The target was Transmembrane protein 254 from Episquamata.

Target sequence: MRDESIGREVARSRMAVVSASGDGSQRADTYFHLTRPFWMLLILFGMSYYGWAVFSPSTIPYKRIGPLGTFTKFLLENHETAFQIGYLIAWLIHIGEALYAYKLCKSKDITDSSTLTKWVLQTLLFGIASLYYLLIYKPQKKTK

Starting minibinder sequence: SNDGKVLFNIVGMVLWFQAMILTMLAAEHELEEEAAAHPEGPPPEKVRGIEERALRILREQLRMFLFHLRQRYLPMEQEEAEEAAAEGGEPHN

Predicted complex (target, then binder):
């Protein structure tokens, strides 16, 4: 698939026309930015592996995944409680980030309930990689 | 046992990953802003400056994390770091 500049220009013009006819105030309350696929996969893989090691350690192929498996096996055999609590803390960080995303949406006039749900769920799953886009979002019409 | 120390290091590792991700995202955003501000292309010196600063921060974050993990019997540096940590919030004698 080629990235054609004419196709991109036409798509951008179509979006601009739709925006002009639909309207800017609704765009402000429905702003949403999808986390980049690279970060989605990286974080999903990391959290999934950690959860796999916490909840089903006997099924991990420690020898086939190299130093990561050796490190994981060492922690599970010698410091299992600390390893499990660390997983809880990682999720608590994600939960805190998701709660903060909810607060940021409200303070930045993102009030559509579907959009709020998307931000909270995306930030719960992907943490700072999702929250960052909400942090840098600047609502252009701050009248309140 | 040493479970408390291991937990502290695991939490530090999680926070280190968060800081690294944030640094990379911030650099990416700065590059995108420069590209948007310059339709003919962002100034190469500014692009290099943004990238070099991000890499310097990432290297420093990694160096600090590895240095903290590696400490054992460091006569002066470890004693000073441990004294500062033990004195965290205490008045200096």

All structures and effects reported here were computed predictions, not measurements.

## Trial 1: L7G

L7G was predicted to bind worse than the starting sequence, which remained the working design. Leu7, in the binder's first helix, had rested against target Ala82, Ile85 and Ile89, whereas the variant could not be placed reliably on the target. Glycine probably left this hydrophobic patch uncovered and may also have loosened the helix.

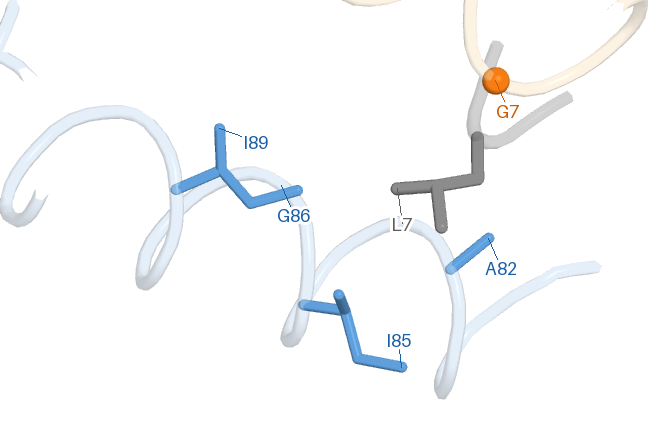
L7G overlaid on the earlier pose, with the old side chain in gray, the new residue in orange and target Ala82, Ile85, Gly86 and Ile89 in blue. In every panel, a dashed line is a polar contact in that particular model; a bond that most other predictions lack is treated as absent in the text.

## Trial 2: V6R

The prediction indicated that V6R would weaken binding, and it was dropped. Binder Val6 had packed against target His79 and Ala82; with arginine, the binding arrangement became uncertain. A long, charged side chain may have fitted poorly where a compact hydrophobic one had sat.

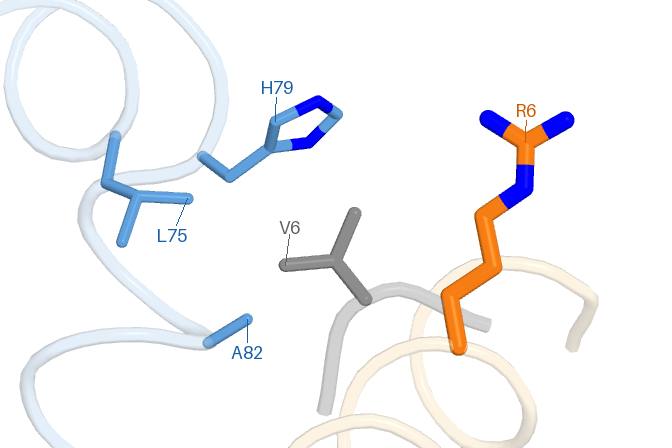
V6R overlaid on the earlier pose, with target Leu75, His79 and Ala82.

## Trial 3: Q18R

With Q18R, the modelled binder appeared to hold the target more tightly, and the substitution entered the working design. Binder Gln18 had hydrogen-bonded to target Glu97 and packed against Ile128. Arginine formed a salt bridge with Glu97 and contacted both Ile93 and Ile128. Its positive tip probably complemented the acid while its aliphatic stem suited the isoleucines.

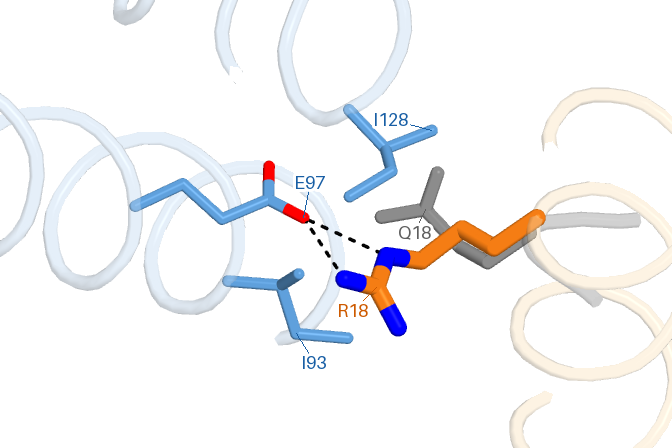
Q18R with target Ile93, Glu97 and Ile128.

## Trial 4: A26L

The predicted interface after A26L was plausibly less stable, so alanine stayed. Both side chains only grazed target Tyr132. The extra bulk thus added no packing, but the contacts did not explain the decline.

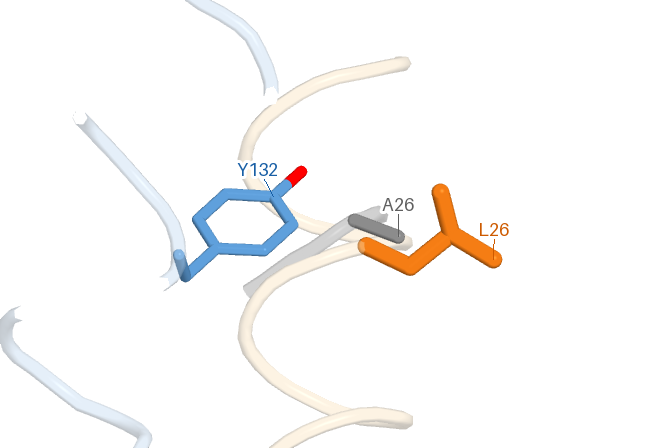
A26L beside target Tyr132.

## Trial 5: A26G

Predicted binding held about steady with A26G, which was not adopted. Glycine, like alanine, made only marginal contact with target Tyr132, suggesting that the methyl group contributed little at this stage.

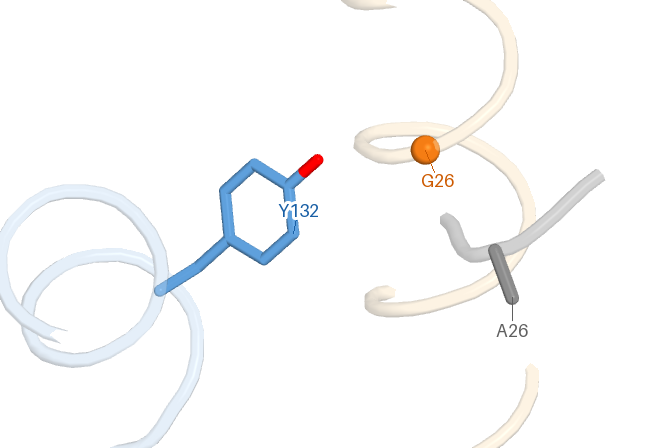
A26G beside target Tyr132.

## Trial 6: D3W

Against the working design, D3W gave poorer computed binding and was discarded. Binder Asp3 had hydrogen-bonded to target His79; tryptophan lay against target Ala82 and Ile85 instead. Elsewhere, binder Ala26 gained contact with target Tyr132, and binder Arg18 lost target Ile93. The new packing apparently did not compensate for the lost interactions.

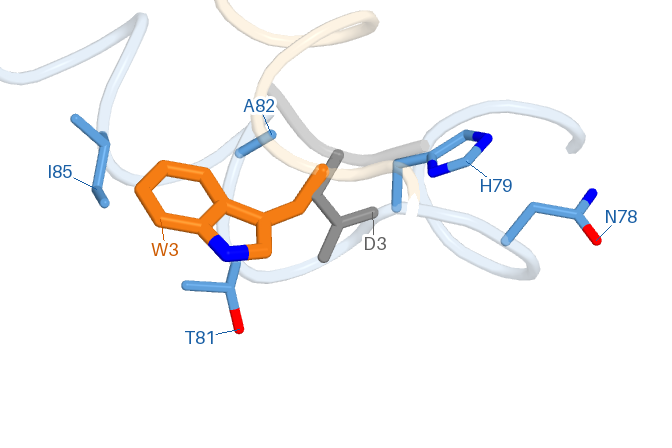
D3W with target Asn78, His79, Thr81, Ala82 and Ile85.

## Trial 7: F17H

On this prediction, F17H weakened binding, and phenylalanine was retained. Binder Phe17 had leaned on target Leu42, but histidine made no consistent contact with the target. The smaller, more polar ring was probably a poorer partner for leucine.

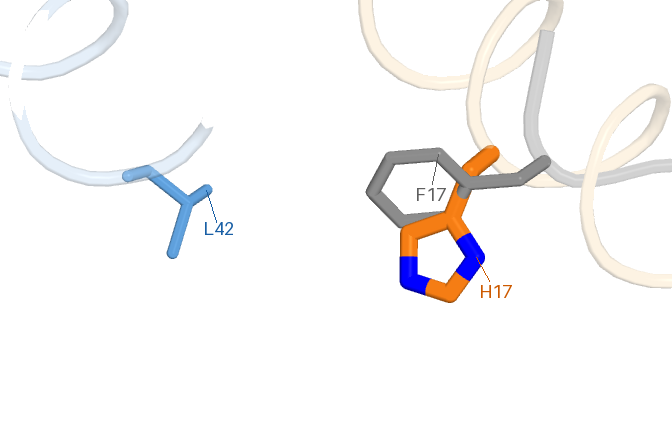
F17H beside target Leu42.

## Trial 8: R18H

With R18H, the binder was predicted to bind far less tightly, so arginine stayed. Binder Arg18 had paired with target Glu97 and touched Ile93 and Ile128, while the variant had no dependable placement. Histidine, shorter and mostly neutral, probably could reproduce neither the reach nor the charge of arginine.

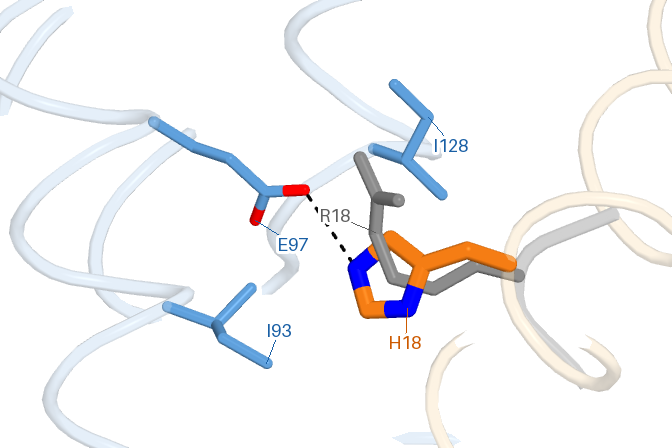
R18H with target Ile93, Glu97 and Ile128.

## Trial 9: L7F

After L7F, the modelled interface was plausibly less stable, and leucine was kept. In the working design, binder Leu7 contacted target Ala82 and Ile85; phenylalanine met Ile85 and Ile89. Binder Ile10 gained target Ala82, but binder Val11 and Arg18 lost target Ile89 and Ile93, respectively. Together with L7G, this suggested a preference for a medium-sized aliphatic side chain.

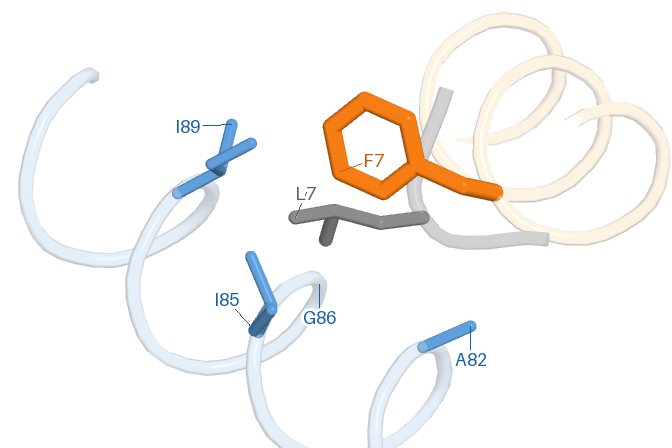
L7F with target Ala82, Ile85, Gly86 and Ile89.

## Trial 10: L25H

Computed binding was essentially unchanged by L25H, and the working design stood. Histidine preserved the contacts of binder Leu25 with target Trp39, Ala129, Tyr132 and Tyr133, and added a hydrogen bond to the Ala129 backbone. That bond may have offset the cost of burying a polar ring.

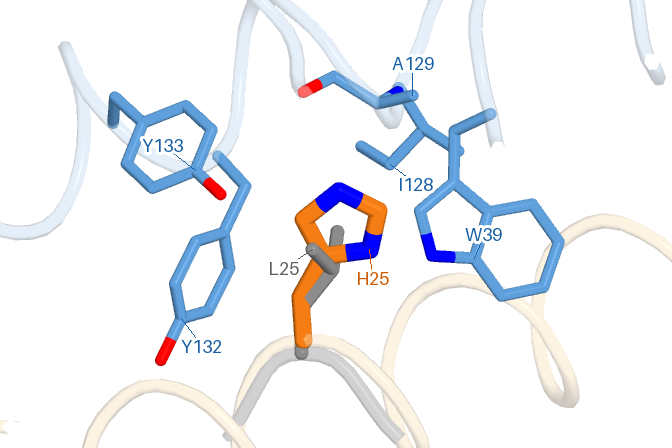
L25H with target Trp39, Ile128, Ala129, Tyr132 and Tyr133.

## Trial 11: W16S

W16S surpassed the working design in predicted binding and was carried forward. Neither residue at binder position 16 touched the target consistently. Elsewhere, binder Ala26 gained target Tyr132, and Leu69 and Met76 in the binder's second helix gained target Phe71 and Phe74, respectively. Binder Leu7 lost target Ala82, and binder Arg18 lost target Ile93. The benefit was presumably indirect: removing the bulky ring may have let the second helix settle against the target.

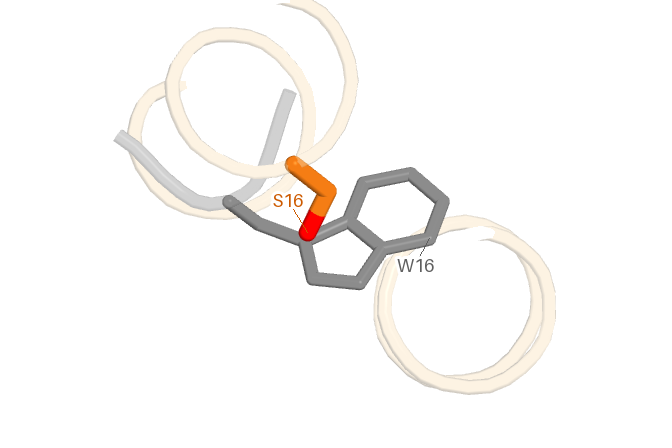
W16S, with no target residue near enough to be drawn.

## Trial 12: R72L

The prediction indicated that R72L would strengthen binding, and it joined the working design. Both residues at this second-helix position in the binder packed against target Phe71. The unchanged partner left the gain unexplained, although leucine may have covered the aromatic ring without the cost of partly burying a charge.

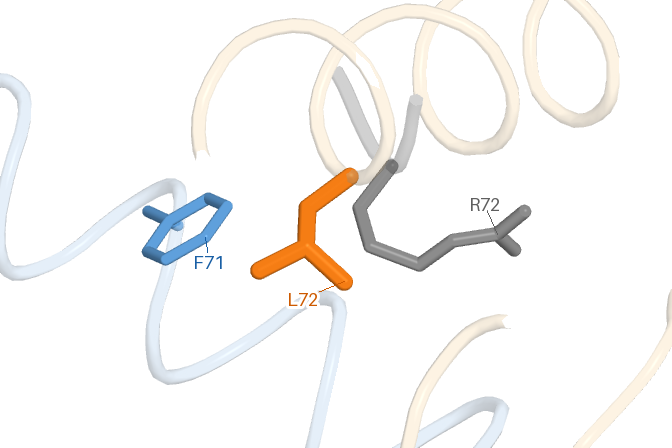
R72L beside target Phe71.

## Trial 13: E83K

With E83K, the modelled binder appeared to bind about as tightly as before, and glutamate was retained. Neither side chain at this second-helix position engaged the target steadily, which probably made the charge reversal unimportant.

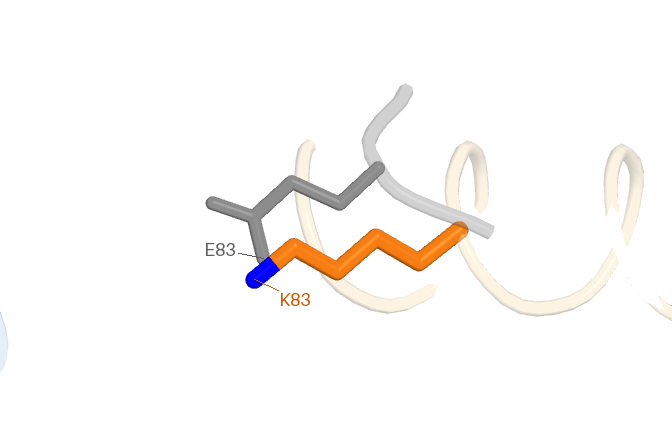
E83K, with the earlier binder overlaid on the new pose and no target residue near enough to be drawn.

## Trial 14: L25W

The interface after L25W was predicted to be far less stable, and the substitution was rejected. Binder Leu25 by then contacted target Ala129, Tyr132 and Tyr133. Tryptophan kept these, reached target Trp39 and made a backbone hydrogen bond with Tyr132. However, binder Ile21 lost target Ile43 and Ala129, and binder Ala26 lost target Tyr132. Since histidine had been tolerated, the likely problem was size, with the larger ring pushing neighboring binder residues off the target.

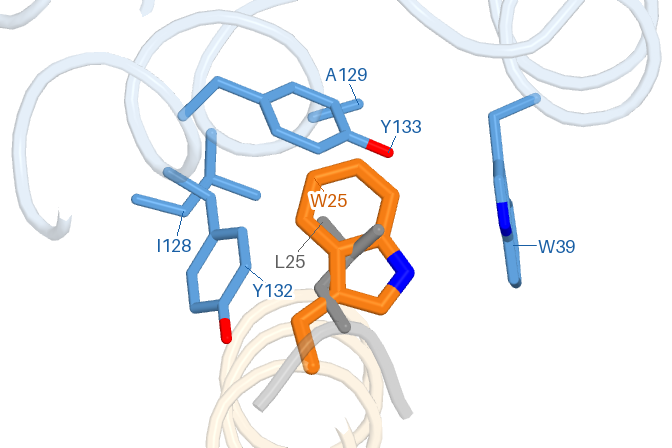
L25W with target Trp39, Ile128, Ala129, Tyr132 and Tyr133.

## Trial 15: L22F

Expected binding held roughly level with L22F, which was not taken forward. Phenylalanine lay against target Ile128 and Tyr132, as binder Leu22 had. The site seemed to accept either hydrophobic shape without rewarding the ring.

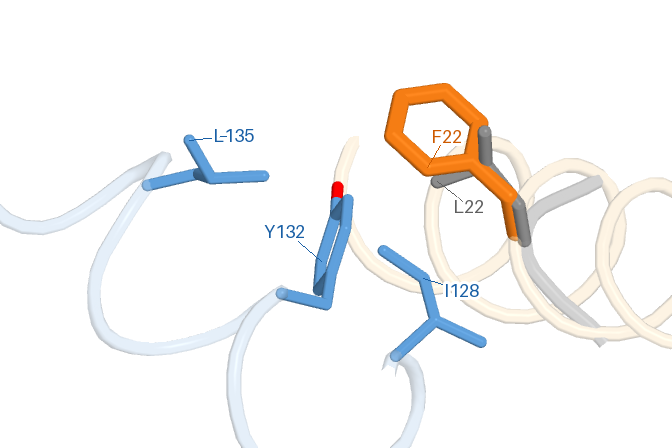
L22F with target Ile128, Tyr132 and Leu135.

## Trial 16: P75I

Relative to the working design, P75I improved predicted binding and was kept. Binder Pro75 had only brushed target Phe74, and isoleucine made similarly light contact with Phe74 and His79. Elsewhere, binder Ile10, Tyr73 and Glu79 gained packing against target Phe83, Phe71 and His79, respectively, while binder Leu72 lost target Phe71. Proline interrupts helical hydrogen bonding, so its replacement may have let the second helix align better with the target.

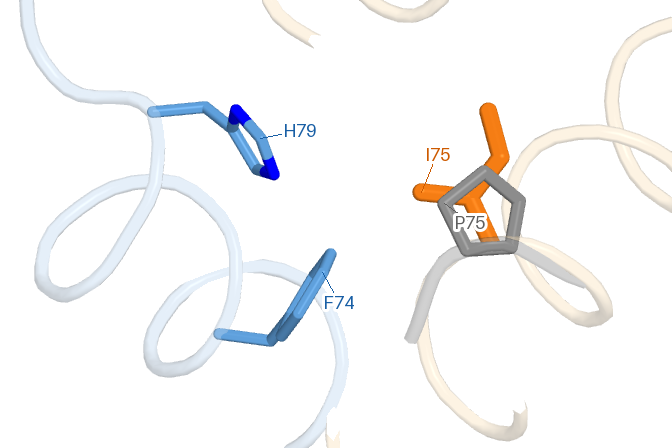
P75I with target Phe74 and His79.

## Final design

The best design of the series carried W16S+Q18R+R72L+P75I. It was predicted to bind far better than the start, and its interface was modelled with confidence.

Final sequence: SNDGKVLFNIVGMVLSFRAMILTMLAAEHELEEEAAAHPEGPPPEKVRGIEERALRILREQLRMFLFHLRQLYLIMEQEEAEEAAAEGGEPHN

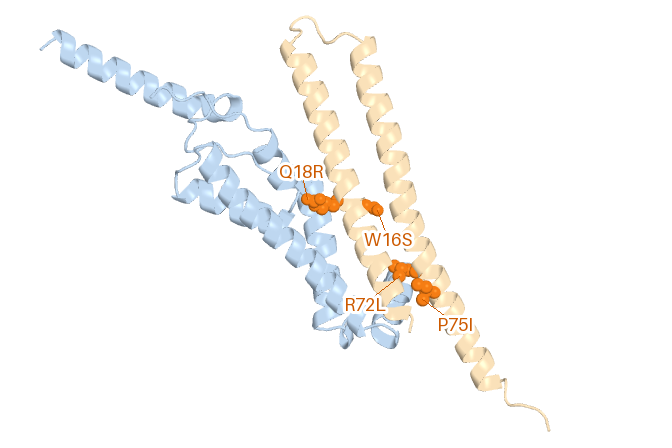
The final complex, with the target in pale blue, the binder in pale orange and the side chains that differ from the start as orange spheres.

## What the predictions favored

The predictions favored a largely hydrophobic face on the binder's first helix. Compact Val6 and medium-sized Leu7 suited the patch around target Ala82, with binder Ile10 and Val11 extending the contact to target Phe83 and Ile89. Binder Phe17 supplied a nonpolar ring for target Leu42. Binder Ile21, Leu22, Met24 and Leu25 covered the surface around target Trp39, Ile128, Ala129 and Tyr132, where position 22 tolerated phenylalanine and position 25 histidine.

Polar residues were favored opposite specific partners: a long, positive side chain at binder position 18 for target Glu97, and hydrogen-bonding Asp3 for target His79. Binder Glu28 also formed a salt bridge with target Arg36, though it was never varied.

The second helix met target Phe71, Phe74 and His79 through binder Leu69, Tyr73, Met76 and Glu79. Along this helix, the predictions preferred leucine to arginine at 72 and isoleucine to proline at 75, and a small serine at 16 may have helped it engage. They argued against glycine at binder position 7, arginine at 6, histidine at 17 and especially 18, and added bulk at 3, 7, 26 and, most strongly, 25.